Interface edits in a minibinder against a bacterial DUF4242 domain-containing protein

The target was a bacterial DUF4242 domain-containing protein, with the sequence: MYIVVEHTITNPDVFFGLASRVAEAPSGINALQFFPSVSKDRAVCLWEAKSIDALKGFLEHLTAQSSRNTYYTVDSTKAMGLPSKKSAA

The binder started as: MSREQERVIEEMEEVMEEMLRDMRRRGVSEREVRQIGMFMRMFLTYASLSENLRNLRRVLRLLREQRRRGRFSKRSMARLFGRMSRILKS

A model of the two together, with the target as the first chain:
């Protein structure tokens, strides 16, 4: 499923320095899109994962010192602009 | 951010886009290309926060070397991001 994560970034140096750690996400947890704000105090991300709970299990520890996160599942039947699906299970 | 820092960041972005094109030519899946591209953009944001122009230039050189070697697996890219991050912290 597709999940949107909205970050309120409290520590930009820590948050944006996580790229190498995010690049090693477990199988089935995939970052797809990343939209940081110009002021670097917010970012919106699109993820693919089995559930919000699975994604939280990866992200909450990783971002605990740098952002507050909110999550919602995307209605993929009504969404526009989602990445093309070429992934296999 | 100074004009010089902006130019170095723009050069990094150009090299990263070339690497993504190289990956597509080598048959890397579009899914993996998008994932690595997203991490590159996240790193560019991190790099834009640096005030150390010397370290930014070192990162750019390392990025160009990685592209020249042509190794673009997920593992090799993760190692590259780690090395670049350590340079920016130094």
């Amino acid at each position: 499923m597709y999940i949107v994560v909205e970050h309120t970034i409290t520590n930009p140096d820590v948050f944006f320095g996580l790229a190498s750690r995010v690049a090693e996400a477990p199988s089935g947890i995939n970052a797809l899109q990343f939209f940081p704000s110009v002021s670097k105090d917010r970012a919106v991300c699109l993820w693919e994962a089995k559930s919000i709970d699975a994604l939280k299990g990866f992200l909450e520890h990783l971002t605990a010192q740098s952002s507050r996160n909110t999550y919602y599942t995307v209605d993929s039947t009504k969404a526009m602009g989602l990445p093309s699906k070429k992934s296999a299970a | 951010m100074s004009r010089e820092q902006e130019r170095v960041i723009e050069e990094m972005e150009e090299v990263m886009e070339e690497m993504l094109r190289d990956m597509r030519r080598r048959g890397v899946s579009e899914r993996e290309v998008r994932q690595i591209g997203m991490f590159m953009r996240m790193f560019l944001t991190y790099a834009s926060l640096s005030e150390n122009l010397r370290n930014l230039r070192r990162v750019l050189r390392l990025l160009r070397e990685q592209r020249r070697r042509g190794r673009f697996s997920k593992r090799s890219m993760a190692r590259l991001f780690g090395r670049m991050s350590r340079i920016l912290k130094s």

All structures and outcomes described here were computed, and none was measured in the laboratory.

The first variant made the binder edits R31->D and F39->L, both in helix 2. R31 had formed a salt bridge with target E48, and F39 had rested against target V22, A23 and A31. The predicted effect was neutral, so the starting design remained the parent sequence. D31 found no lasting partner, while L39 still reached V22 and A23. In this setting, neither the salt bridge nor the aromatic ring seemed essential.

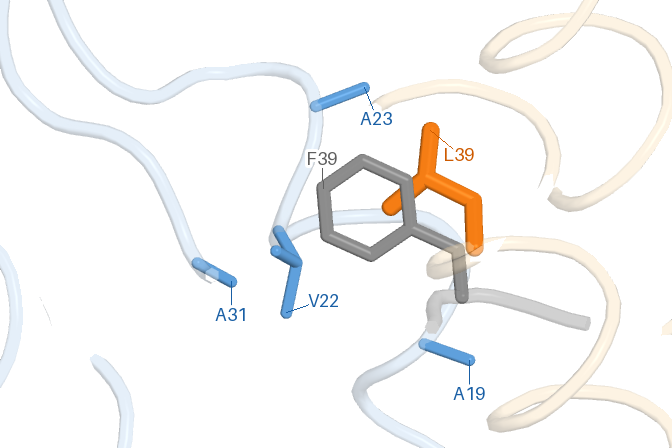
Binder edit F39->L beside target A19, V22, A23 and A31, with the old side chain gray, the new one orange and target residues blue. Each close-up shows one of several predicted models, with close polar atoms joined by dashes; only those that persist from model to model count as bonds in the text.

Next came R41->H in helix 2 and K74->R in helix 4. R41 had only grazed target F34, as had K74 target A23. The pair was neutral in its predicted effect and was not kept. H41 made no stable contact, R74 hydrogen-bonded to the target backbone at A23 and A25, and binder M42 lost target V22. The gains and losses may have cancelled.

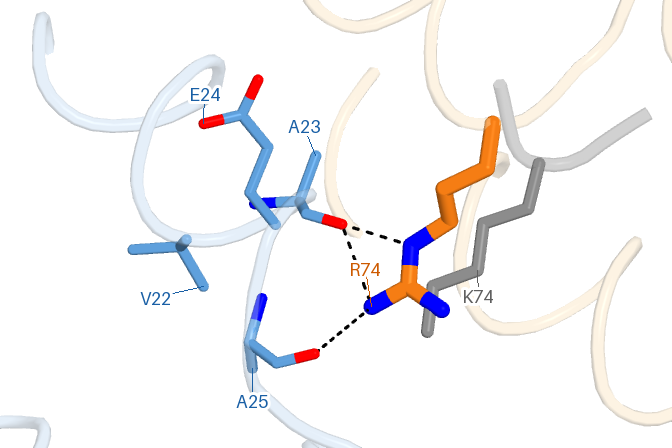
Binder edit K74->R near target V22, A23, E24 and A25.

M38->V and Y46->A changed two residues along helix 2. M38 had lain against target A31, Q33 and F34, and Y46 against target F16 and G17. The predicted effect was large and positive, and this variant became the parent sequence. V38 held the methionine's partners and added target L32, while A46 retained F16. Binder R34, R41 and A78 also gained packing on target L32, F34 and A23, respectively. Smaller side chains probably let the helices settle more snugly, although the contributions of the two edits could not be separated.

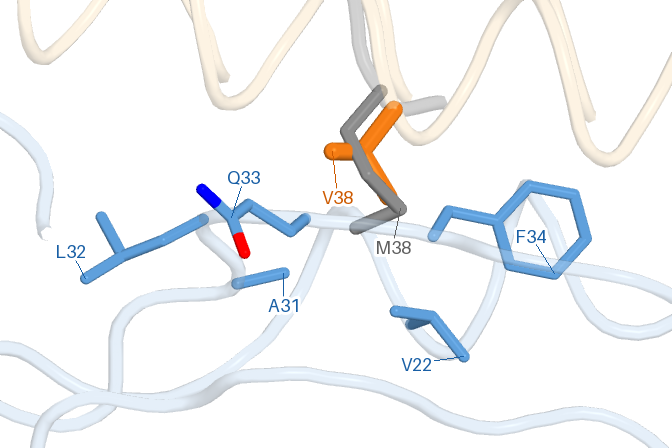
Binder edit M38->V among target V22, A31, L32, Q33 and F34.

On that background, F39->G was paired with L49->M. F39 had been touching target V22 and A23, and L49 target P12 and K40. The outcome was a large positive predicted effect, and both edits were carried forward. G39 merely brushed target A19, but binder Q35, a helical turn away, now hydrogen-bonded to the backbone of V22 and lay against A23. Binder R31 gained target N30, and M49 added target D13 and F16. Removing the ring plausibly made room for Q35, and the flexible methionine may also have helped.

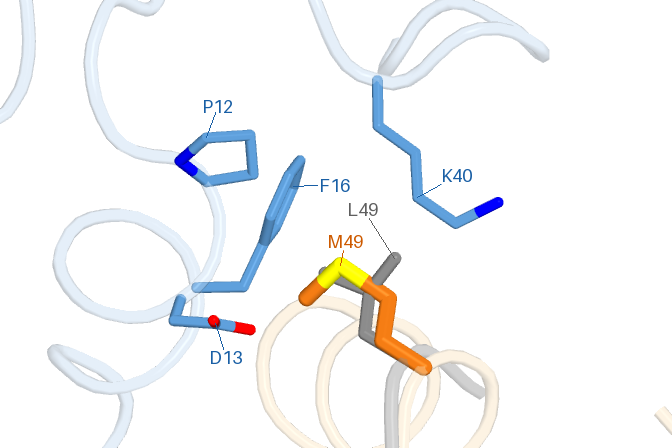
Binder edit L49->M with target P12, D13, F16 and K40.

The following variant combined V38->T with K74->F. V38 had covered the target strand from A31 to F34, and K74 had hydrogen-bonded to the backbone of target A25. The predicted effect was strongly negative, and the parent sequence stood. T38 made a backbone hydrogen bond to A31 but packed against that residue alone, while F74 leaned on target A23. Binder R34 and Q35 lost packing too. Threonine is about the size of valine, so its polarity was a likely problem, though the lost lysine bond could also have mattered.

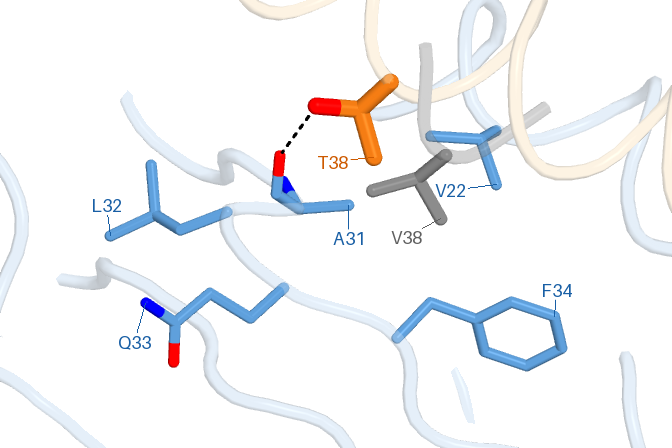
Binder edit V38->T facing target V22, A31, L32, Q33 and F34.

I36->R in helix 2 came with F81->Y in helix 4. I36 had contacted target A23, and F81 target A19, S20 and A23. Together they had a large negative predicted effect and were dropped. R36 had no persistent contact, Y81 lost A23, and binder Q35 lost its packing on A23 and its hold on target A31. An added charge or hydroxyl may have been hard to accommodate against this patch of small side chains.

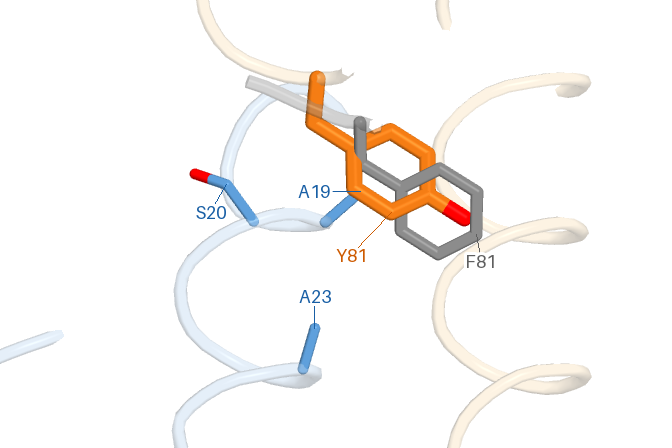
Binder edit F81->Y next to target A19, S20 and A23.

Two aromatic residues entered helix 2 with R34->F and F43->W. R34 had lain along target L32 and P83, whereas F43 had only skimmed target F16 and A19. The predicted effect was negative, and neither edit was retained. Both new residues kept the old partners. Binder R31 gained contacts, but binder V38 lost L32 and binder A78 lost target A23. The rings may have shifted the binder's seating, though the contacts gave no clear explanation.

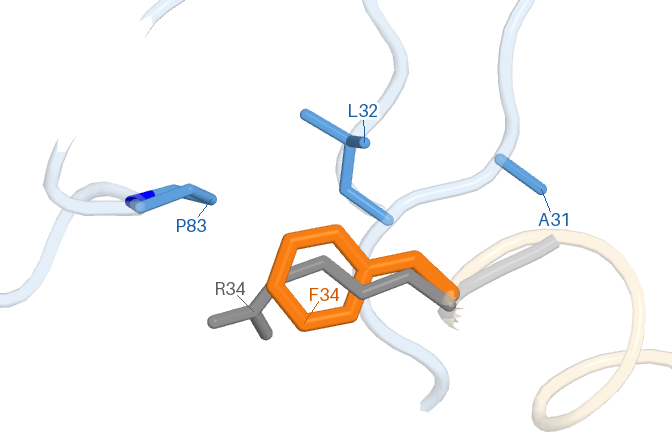
Binder edit R34->F alongside target A31, L32 and P83.

Another variant carried R31->E and K74->Y. R31 had packed against target N30 and paired with target E48, and K74 had bonded to the target backbone at A25. Here the predicted effect was large and negative, leaving the parent sequence unchanged. E31 hydrogen-bonded to N30 but sat close to the like charge of E48, while Y74 packed and hydrogen-bonded at target A23. Repulsion was a plausible cost, yet aspartate had been tolerated at position 31 in the starting design. The revised interface may have been more sensitive to charge, or the tyrosine may have been responsible.

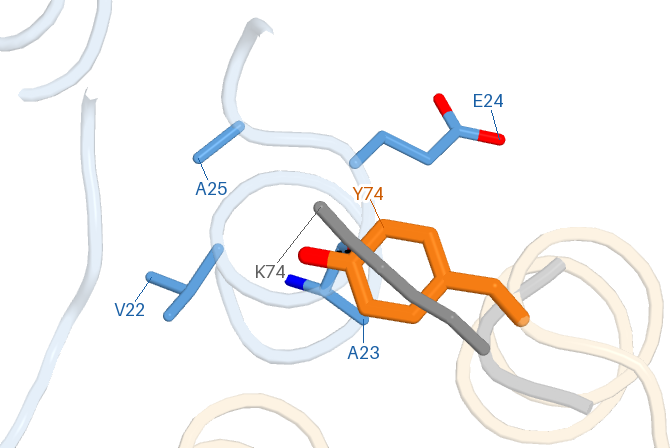
Binder edit K74->Y near target V22, A23, E24 and A25.

F43->I was then tried with M49->H. F43 had made glancing contact with target F16 and A19, and M49 had spanned target P12, D13, F16 and K40. A negative predicted effect followed, and the variant was set aside. I43 packed against A19, but H49 retained only K40, and the contacts of binder Q35 were rearranged. A rigid, polar ring probably covered the surface around P12 and F16 less well than a flexible hydrophobic chain.

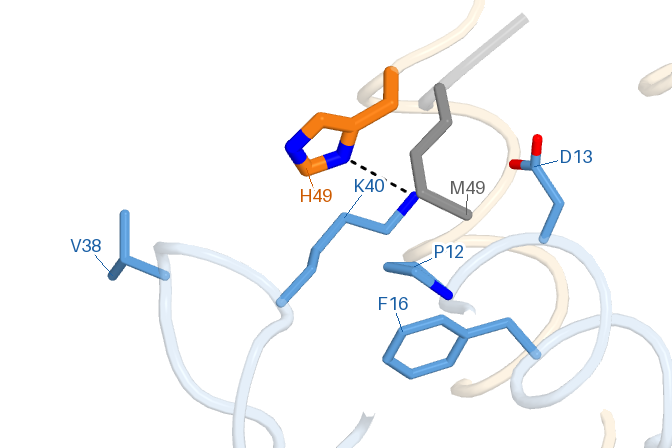
Binder edit M49->H with target P12, D13, F16, V38 and K40.

R34->F appeared again, this time with V38->I. R34 had touched target L32 and P83, and V38 the target strand from A31 to F34. The predicted effect was strongly negative, so the parent sequence was kept. Binder F34 lost P83 and binder Q35 lost target A23, although I38 reached the same residues as valine and binder M42 gained target F16. Since the earlier variant containing R34->F had suffered less, the extra bulk at position 38 may have added to the cost.

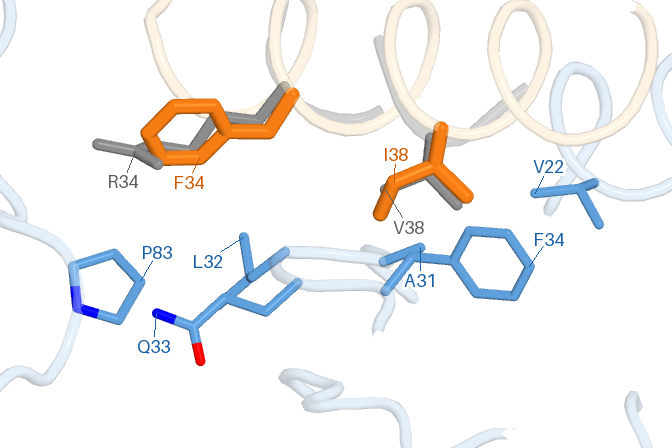
Binder edits V38->I and R34->F against target V22, A31, L32, Q33, F34 and P83.

Q35->R and G39->L altered adjacent turns of helix 2. Q35 had hydrogen-bonded to the target backbone at V22 and A31 while packing against target A23, N30 and A31. G39 had scarcely reached target A19. This pair produced a large negative predicted effect and was discarded. L39 gained packing on A19, V22 and A23, but R35 kept only N30. The new hydrophobic contact apparently could not make up for the glutamine's bridge between the target's helix and strand.

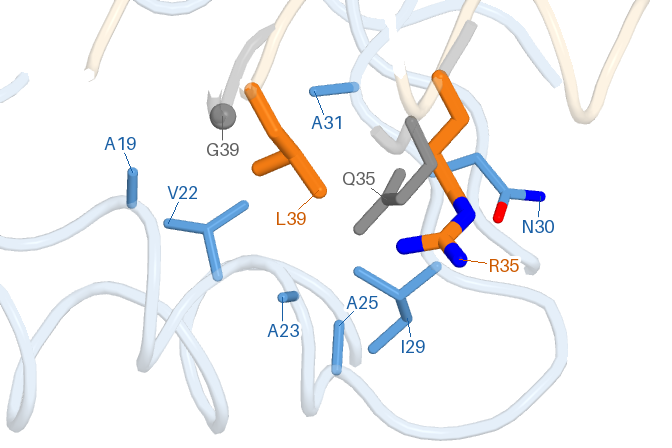
Binder edits Q35->R and G39->L among target A19, V22, A23, A25, I29, N30 and A31.

The next edits were R41->S and F81->L. R41 had rested on target F34, and F81 on target A19, S20 and A23. The predicted effect was positive, and both joined the parent sequence. S41 still touched F34, and L81 touched only S20. Elsewhere, binder R34 gained a hydrogen bond to the backbone of target L32 and binder M42 reached target F15, while binder V38 lost L32. Trimming side chains may again have improved the fit of their neighbours, but neither edit was tested alone.

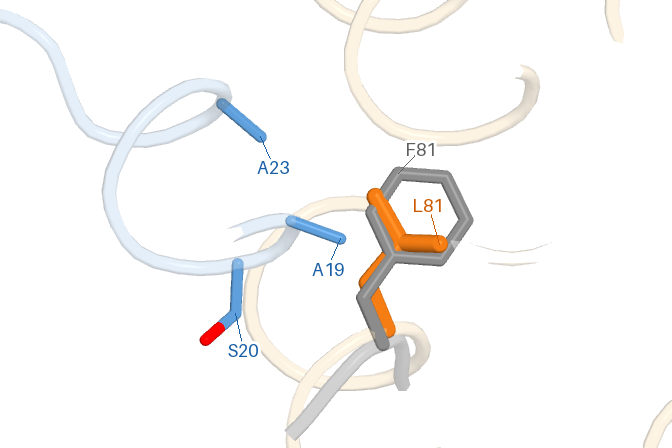
Binder edit F81->L next to target A19, S20 and A23.

R31->S was combined with K89->F, near the end of helix 4. R31 had contacted target N30 and formed the salt bridge to target E48, while K89 had lightly touched target D13 and G17. The predicted effect came out negative, and the edits went no further. S31 hydrogen-bonded to N30 and F89 lay on G17, but the salt bridge was gone, as were the newly gained contacts of binder R34 and M42. Arginine may have helped position helix 2 in this interface, despite being dispensable at the start.

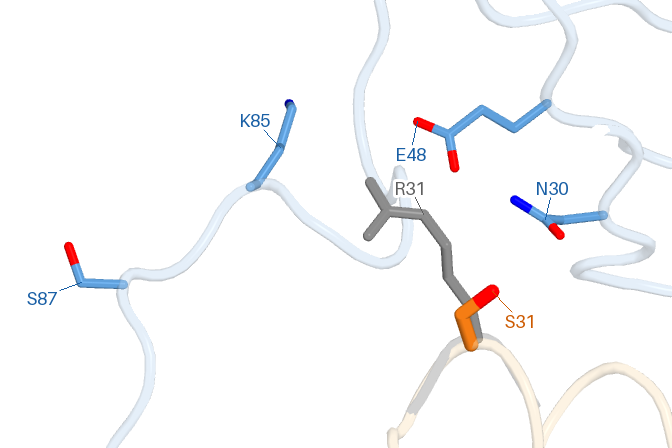
Binder edit R31->S near target N30, E48, K85 and S87.

S48->E in helix 2 and N55->K in helix 3 each introduced a charge. S48 had been just within reach of target K40, and N55 had had no consistent target contact. The predicted effect was neutral, and the parent sequence stayed. E48 still only grazed K40, forming no salt bridge, and K55 found no partner. Both positions seemed too peripheral to matter much.

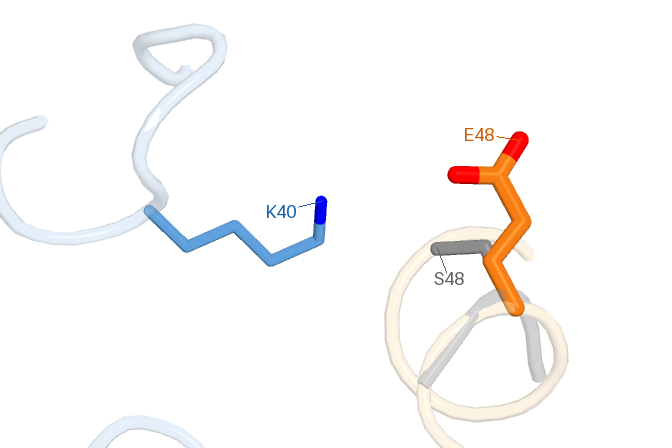
Binder edit S48->E beside target K40.

Q35->M and I36->L changed neighbouring residues. Q35 had hydrogen-bonded to the backbone of target V22, packed against target A23 and N30, and made a main-chain hydrogen bond with target A31. I36 had only brushed A23. Their predicted effect was negative, and they were not adopted. M35 packed against target A25, N30 and A31 without those hydrogen bonds, and L36 remained marginal. Binder R34 and K74 also lost their bonds to the target backbone. Methionine resembles glutamine in length, so the missing amide was the likelier cause.

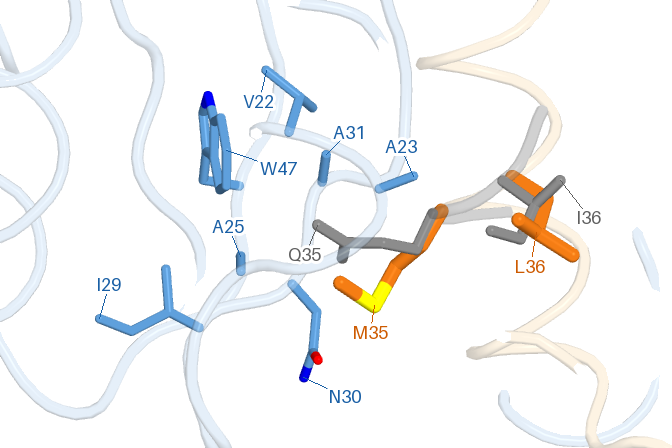
Binder edits Q35->M and I36->L among target V22, A23, A25, I29, N30, A31 and W47.

T45->I was paired with M49->L. T45 had contacted target F16 and K40, and M49 target P12, F16 and K40. The predicted effect was neutral, and the parent sequence was retained. I45 added target P36, L49 exchanged F16 for target D13, and binder V38 lost target Q33. This end of helix 2 appeared to accept different aliphatic side chains, which hinted that the earlier gain from F39->G with L49->M owed more to the glycine.

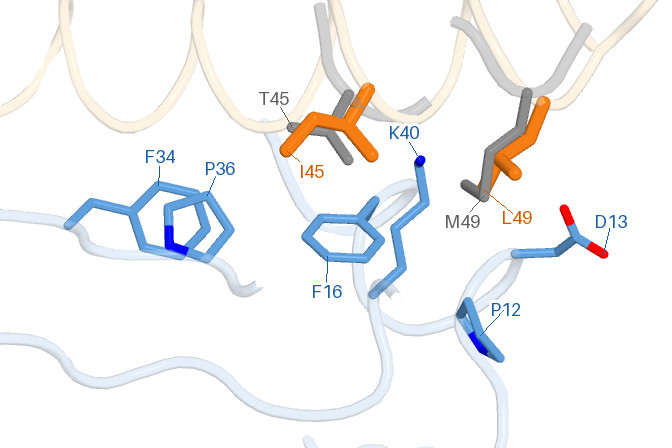
Binder edits M49->L and T45->I with target P12, D13, F16, F34, P36 and K40.

The best design overall carried M38->V, F39->G, R41->S, Y46->A, L49->M and F81->L, with a large positive predicted effect relative to the start and a confidently modelled interface. Its sequence was: MSREQERVIEEMEEVMEEMLRDMRRRGVSEREVRQIGVGMSMFLTAASMSENLRNLRRVLRLLREQRRRGRFSKRSMARLLGRMSRILKS

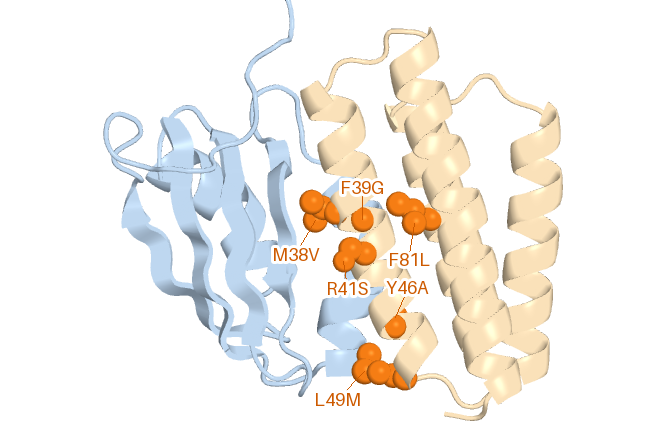
The final complex, with the target pale blue, the binder pale orange and the side chains that differ from the start as orange spheres.

Against this target, the predictions favored a binder whose helix 2 presented compact side chains: valine at 38 against the target strand from A31 to F34, glycine at 39, serine at 41 and alanine at 46, supported by leucine at 81 in helix 4. Among these, binder M42 provided broad hydrophobic contact with target F15, L18, A19, V22 and F34, although it was never varied. Threonine or isoleucine at 45 and methionine or leucine at 49 suited the surface around target P12, F16 and K40. The favored polar contacts went mostly to the target backbone, from binder Q35 to V22 and A31, from binder R34 to L32 and from binder K74 to A25, with binder R31 adding a salt bridge to target E48.

Because the edits came in pairs, the warnings for individual binder positions were inferences. The predictions disfavored replacing Q35, putting a polar or larger residue in place of V38, restoring bulk at 39, and giving up R31 once the interface had been trimmed. They also went against aromatic rings at 34 or 74, arginine at 36, histidine at 49 and tyrosine at 81.